# Shaping a nanobody interface against a DUF7674 protein

The target was a DUF7674 domain-containing protein from Bacteroidota.

Target sequence: MESRIQKTLVQWFPDAFADVKKTALKSDYELLNHFAKHTKSLIKHDSENKSEPFKIINLLYSKGSLFERNAIENAFFYVLAFEENPQTLRQNLSLMPEPLRAVYLKTILEN

Starting nanobody, numbered sequentially along its chain: EVQLVESGGGLVQAGGSLRLSCAASGFTSSLTRDGWYRQAPGKQRVVVASISTSGSTYYPDSVKGRFTISRDNAKNTVYLQMNSLKPEDTAVYYCAKMTPEDIEIEHWGQGTQVTVSS

All structures and binding effects described here were predicted by computation, and none was measured.

## The binder's CDR loops

Round 1 changed binder Thr32 to Met in CDR1 and Ile103 to Tyr in CDR3. The starting design could not be placed reliably on the target, so neither residue had known partners. Applied to that design, the pair was predicted to disfavor binding. The variant could not be placed either, leaving no contacts to explain the result. The starting design remained the parent, the best design so far and the basis for the next round.

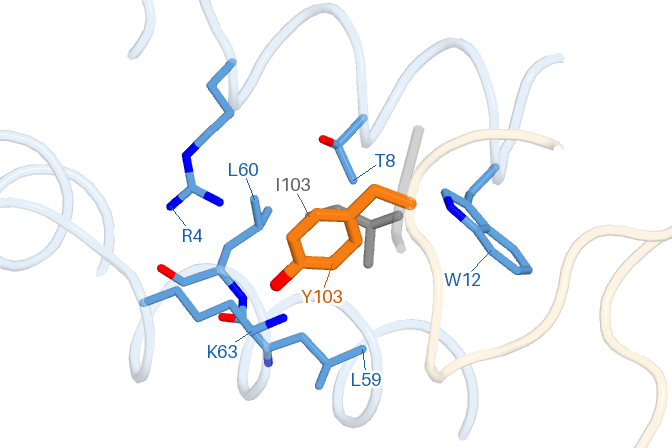
Binder Ile103 to Tyr is shown near target Thr8, Trp12, Leu59 and Leu60, with the old side chain gray, the new one orange and target residues blue. Throughout, dashed lines are the polar contacts of just the one model drawn; the description keeps to bonds found in a majority of the models.

Round 2 changed binder Thr53 to Ala in CDR2 and Glu106 to Phe in CDR3, again with no known contacts for the old residues. Together, the replacements increased the predicted affinity, and the variant became the parent. It now had a defined position, with Phe106 against target Gln11 and Ala53 just reaching target Glu52. An aromatic ring offers a glutamine a broad surface, and alanine may have let CDR2 settle more easily, but the two contributions could not be separated.

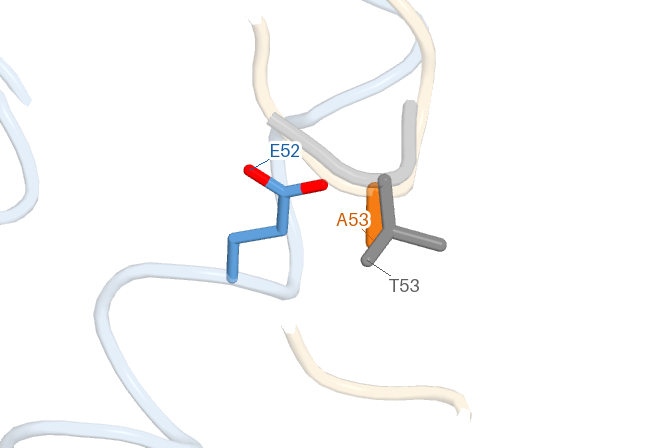
Binder Thr53 to Ala is shown beside target Glu52.

## Around target Trp12 and Pro14

Round 3 changed binder Arg33 to Val in CDR1. The arginine lay against target Trp12 and formed a hydrogen bond to its backbone. In the modelled complex, the variant bound far less favorably than the parent and was discarded. It no longer had a dependable binding position, probably because the short, nonpolar valine could supply neither arginine's reach nor its hydrogen bond.

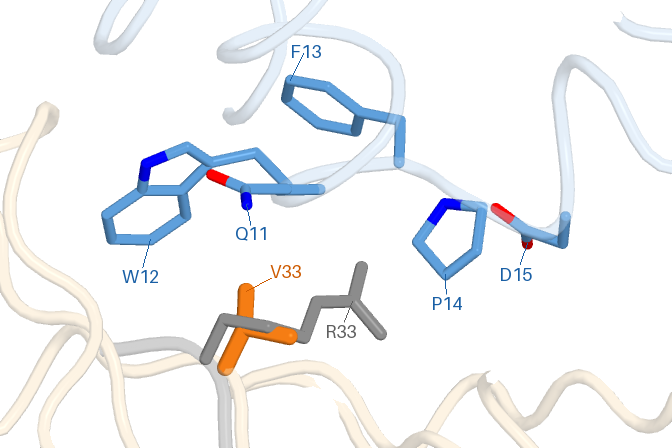
Binder Arg33 to Val is shown with target residues Gln11 through Asp15.

Round 4 changed the same binder residue, Arg33, to Asn, putting an amide in place of the side chain that bonded to target Trp12. This replacement was predicted to disfavor binding strongly, and Arg33 stayed. The binder's placement again became uncertain. Asparagine can donate hydrogen bonds, so polarity alone was apparently insufficient, and the position probably depended on arginine's length, its charge or both.

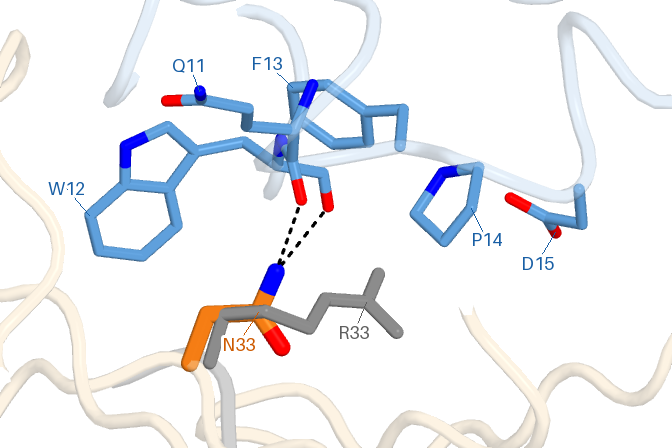
Binder Arg33 to Asn is shown near target Trp12, Phe13 and Pro14.

Round 5 changed binder Met98 to Leu in CDR3, where methionine rested against target Gln11 and Trp12. The change greatly increased the predicted affinity and was carried forward. Leu98 kept the same partners, while binder Leu31 gained a contact with target Ile56. Leucine is branched and less flexible than methionine, so it may have filled the site with less loss of freedom and helped seat CDR1.

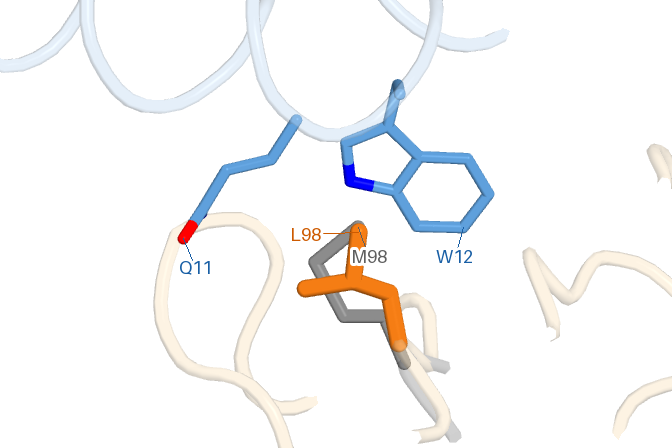
Binder Met98 to Leu is shown with target Gln11 and Trp12.

Round 6 changed binder Thr99 to Val and Pro100 to Leu in CDR3. Both original residues grazed target Trp12, and the proline also grazed Leu59. The variant was computed to bind far less favorably than the parent and was set aside. The new side chains still made only glancing contact, with Leu100 also reaching target Ile56. Meanwhile, binder Leu31 traded target Trp12 and Ile56 for Glu52, and binder Ser52 lost its hydrogen bond to that glutamate. Removing a rigid proline may have disturbed the neighboring loops, although the valine could also have contributed.

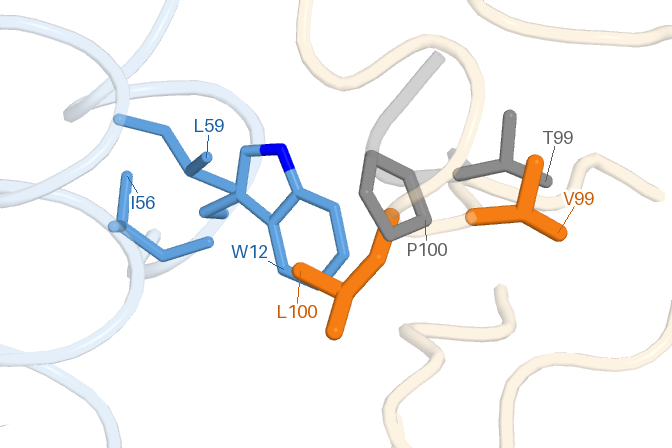
Binder Thr99 to Val and Pro100 to Leu are shown near target Trp12, Ile56 and Leu59.

Round 7 changed binder Ser50 to Met in CDR2, where serine only brushed target Pro14. Applied to the parent, the replacement strongly disfavored binding in the prediction and was not kept. Met50 made fuller contact with Pro14, but binder Leu31 lost target Ile56. The larger side chain may have propped the binder away from that nonpolar surface.

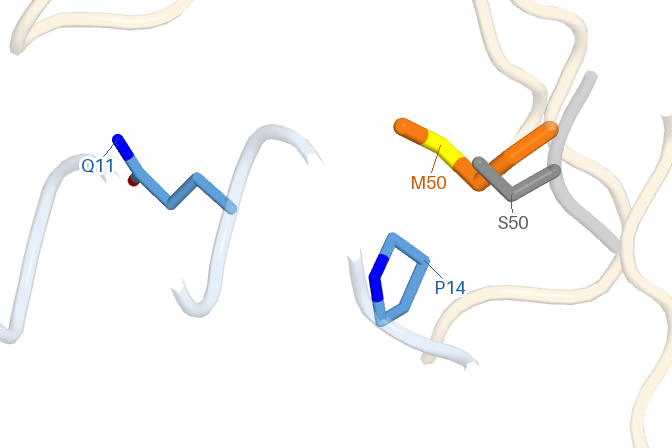
Binder Ser50 to Met is shown with target Gln11 and Pro14.

Round 8 changed binder Ser50 to Val and Pro100 to Met. The serine had marginal contact with target Pro14, as did the proline with target Trp12 and Leu59. The pair sharply decreased the predicted affinity, so the parent stood. Val50 now met Pro14, and Met100 met Leu59. Binder Leu31 gained target Glu52, binder Arg33 formed a salt bridge with that glutamate, and binder Ile103 gained target Ile56. However, Arg33 left Pro14, and binder Glu104 lost its backbone hydrogen bond to target Gln11. The added contacts seemed to come at the cost of a shifted fit, for which neither replacement could be singled out.

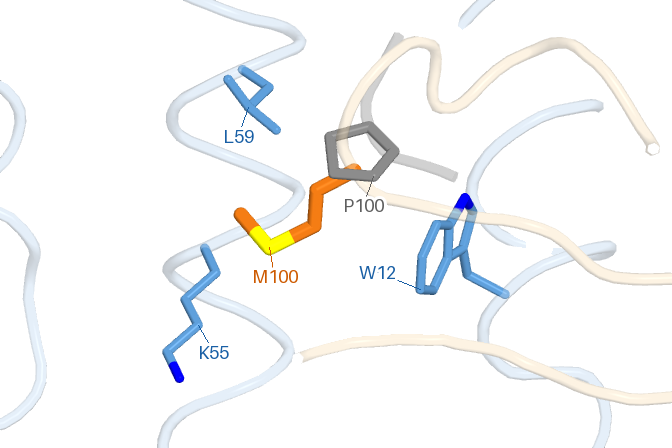
Binder Pro100 to Met is shown near target Trp12, Lys55 and Leu59.

Round 9 changed binder Leu31 to Trp in CDR1. The leucine lay against target Trp12, Lys55 and Ile56. In the modelled complex, the variant bound more favorably than the parent and took its place. Trp31 retained those partners and added target Glu52. Its broad indole ring probably covered more of the surface formed by the nonpolar residues and the carbon chains of the charged ones.

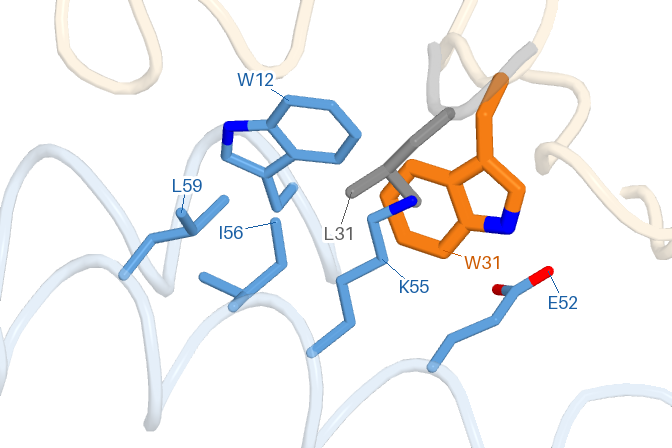
Binder Leu31 to Trp is shown among target Trp12, Glu52, Lys55 and Ile56.

Round 10 changed binder Arg33 to Glu and Leu98 to Trp. The arginine contacted target Trp12 and Pro14 and bonded to the Trp12 backbone, while the leucine contacted target Gln11 and Trp12. The combination was predicted to disfavor binding strongly and was dropped. No reliable arrangement of the complex emerged. Glutamate reversed the charge and removed a hydrogen bond donor, which could have sufficed given the earlier losses of Arg33, so the tryptophan's effect remained unknown.

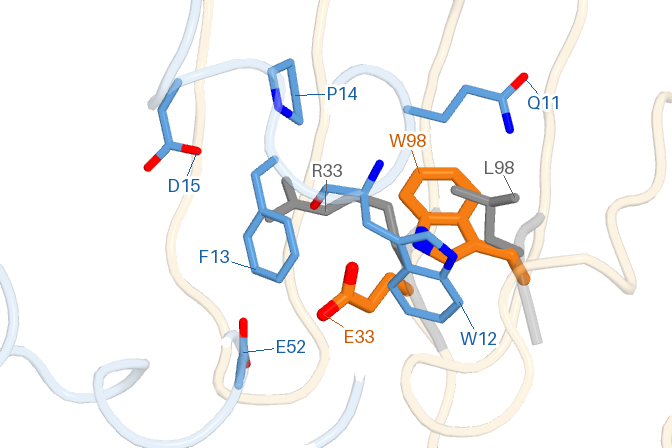
Binder Arg33 to Glu and Leu98 to Trp are laid onto the parent's pose near target Gln11, Trp12, Pro14 and Glu52.

## Target Glu52 and the flanking surfaces

Round 11 changed binder Ser54 to His in CDR2. The serine touched target Asn49 and made backbone and side-chain hydrogen bonds with target Glu52. The replacement decreased the predicted affinity, and Ser54 was retained. His54 preserved these interactions and added close contact with Glu52, so the contacts did not explain the decline.

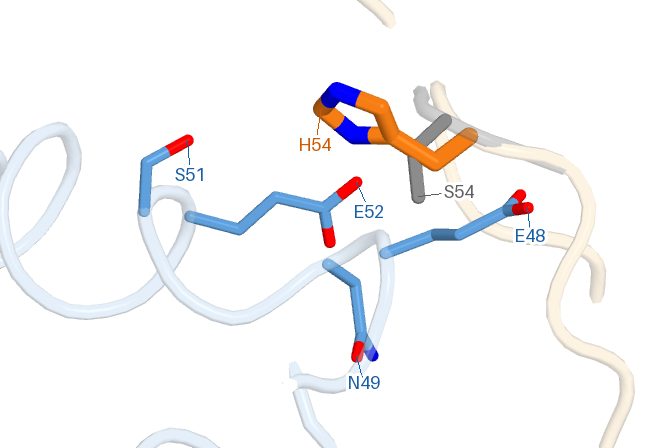
Binder Ser54 to His is shown with target Glu48, Asn49, Ser51 and Glu52.

Round 12 changed binder Ser52 to Lys in CDR2, where serine formed a hydrogen bond to target Glu52. The variant was modelled to bind far less favorably than the parent and was rejected. Its position on the target became uncertain. Although lysine complements glutamate in charge, it was probably too long for a site that suited a small hydroxyl group.

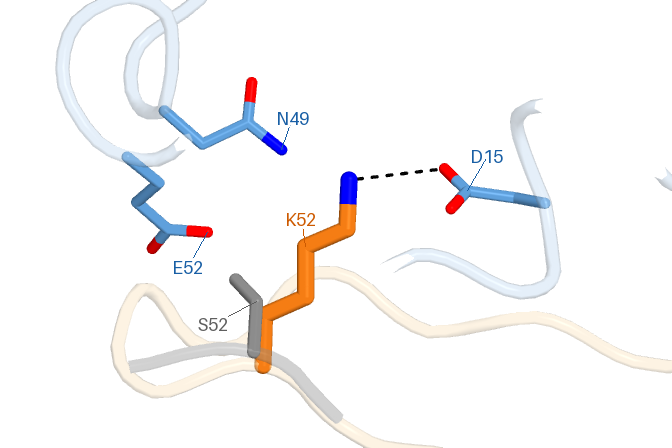
Binder Ser52 to Lys is shown near target Asp15, Asn49 and Glu52.

Round 13 changed binder Trp31 to Gln in CDR1 and Glu104 to Asp in CDR3. The tryptophan covered target Trp12, Glu52, Lys55 and Ile56. Glu104 lay against target Arg4 in a salt bridge and made a backbone hydrogen bond to target Gln11. Applied to the parent, the pair was predicted to disfavor binding strongly and was not adopted. Gln31 made only a hydrogen bond to Lys55. Asp104 kept the backbone bond and touched target Arg4 and Lys7, but the salt bridge was gone. Both the lost aromatic surface and the shorter acid could have mattered.

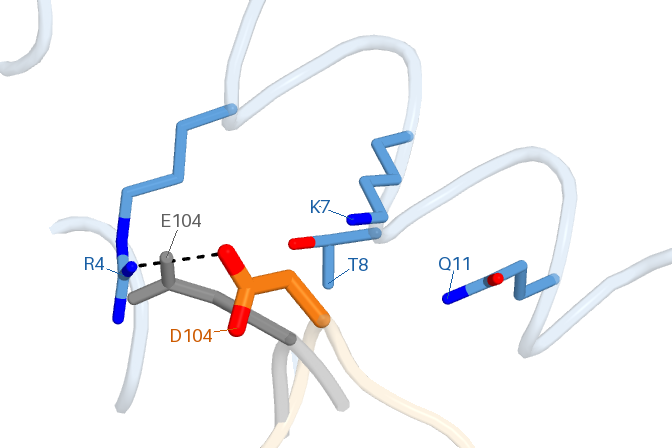
Binder Glu104 to Asp is shown with target Arg4, Lys7, Thr8 and Gln11.

Round 14 changed binder Tyr58 to Phe in CDR2, where the ring rested on target Pro14, Asp15 and Ala18. The change left the predicted affinity about the same, and the parent kept its tyrosine. Phe58 made the same contacts, suggesting that the ring supplied the interaction and the hydroxyl added little.

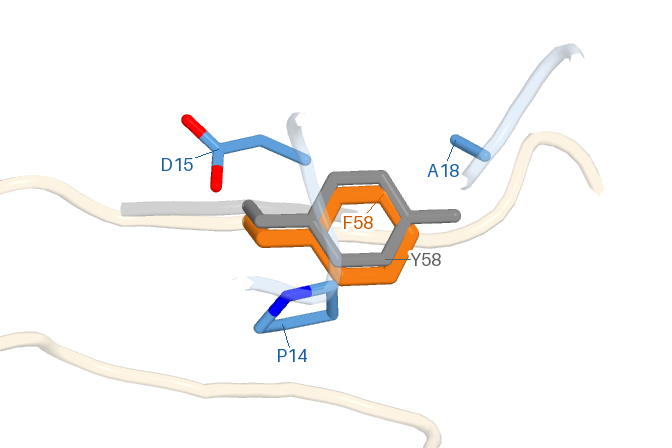
Binder Tyr58 to Phe is shown beside target Pro14, Asp15 and Ala18.

Round 15 changed binder Tyr58 to Asn and Leu98 to Phe. The tyrosine contacted target Pro14, Asp15 and Ala18, and the leucine contacted target Gln11 and Trp12. In the calculations, the variant bound far less favorably than the parent and was discarded. It had no trustworthy placement. Loss of the ring at position 58, crowding at position 98 or both might have been responsible.

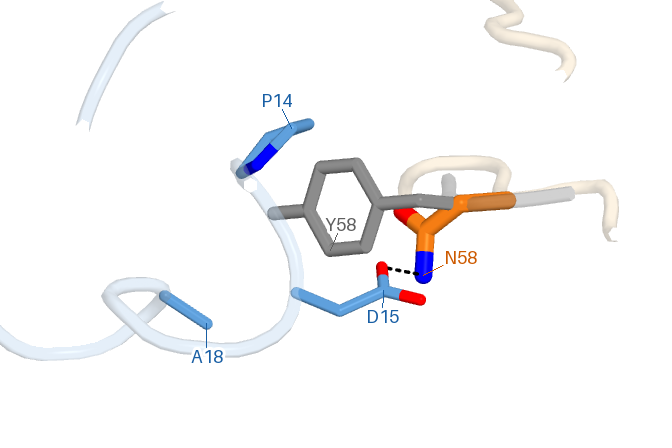
Binder Tyr58 to Asn is shown with target Pro14, Asp15 and Ala18.

Round 16 changed binder Ser52 to Asn, exchanging the hydroxyl that bonded to target Glu52 for an amide. The replacement was predicted to disfavor binding strongly, and the serine stayed. Asn52 still bonded to Glu52 and also pressed against it, but binder Ser54 lost its hydrogen bonds to that glutamate, and binder Ser56 lost contact with target Asn49. As with lysine, extra bulk probably upset the close fit of CDR2.

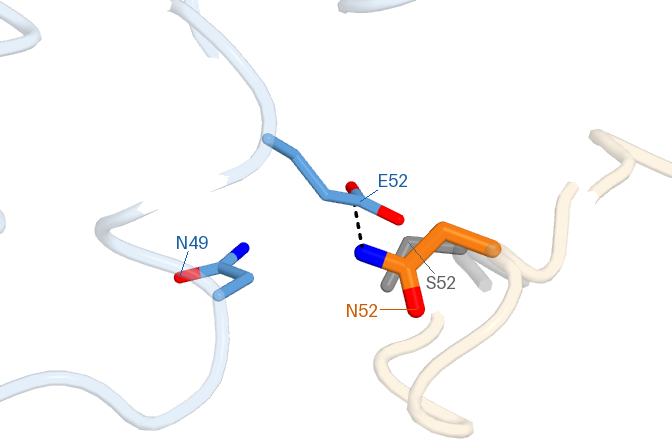
Binder Ser52 to Asn is shown near target Asn49 and Glu52.

## The interface as a whole

The best design carried Leu31 to Trp, Thr53 to Ala, Met98 to Leu and Glu106 to Phe. It was predicted to bind far more favorably than the starting design, with a confidently modelled interface.

Final sequence: EVQLVESGGGLVQAGGSLRLSCAASGFTSSWTRDGWYRQAPGKQRVVVASISASGSTYYPDSVKGRFTISRDNAKNTVYLQMNSLKPEDTAVYYCAKLTPEDIEIFHWGQGTQVTVSS

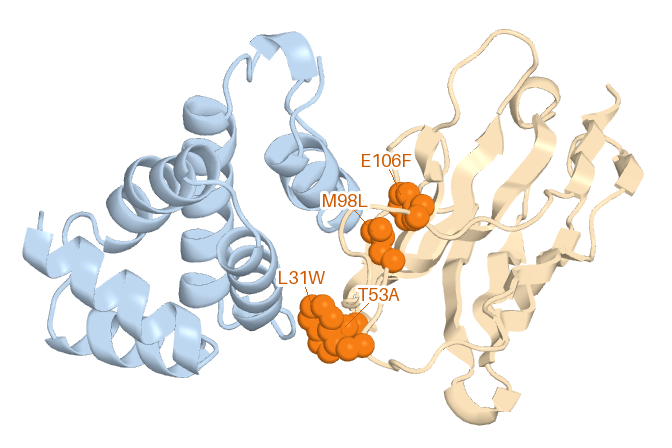
The whole final complex is shown with the target pale blue, the binder pale orange and the side chains that differ from the start as orange spheres.

The predictions favored a binder that surrounded target Trp12, using a broad aromatic residue at position 31, arginine at 33 to reach the target backbone, and leucine at 98. Binder Ile103 added a backbone hydrogen bond to Trp12 and an aliphatic side chain against target Thr8, Trp12, Leu59 and Leu60. Nearby, binder Glu104 paired with target Arg4, and binder Phe106 covered target Gln11, although positions 103, 104 and 106 were never varied alone.

In CDR2, the predictions favored small residues around target Glu52 and Asn49, particularly serines at 52 and 54, accompanied in the final model by Ala53 and Ser56. At binder position 58, either tyrosine or phenylalanine suited the surface around target Pro14.

The predictions argued against replacing binder Arg33 or enlarging Ser50, Ser52 or Ser54 and, less certainly, against the paired replacements that removed Pro100 or put an aromatic residue at 98. A new local contact was generally unhelpful when it displaced established packing or hydrogen bonds elsewhere.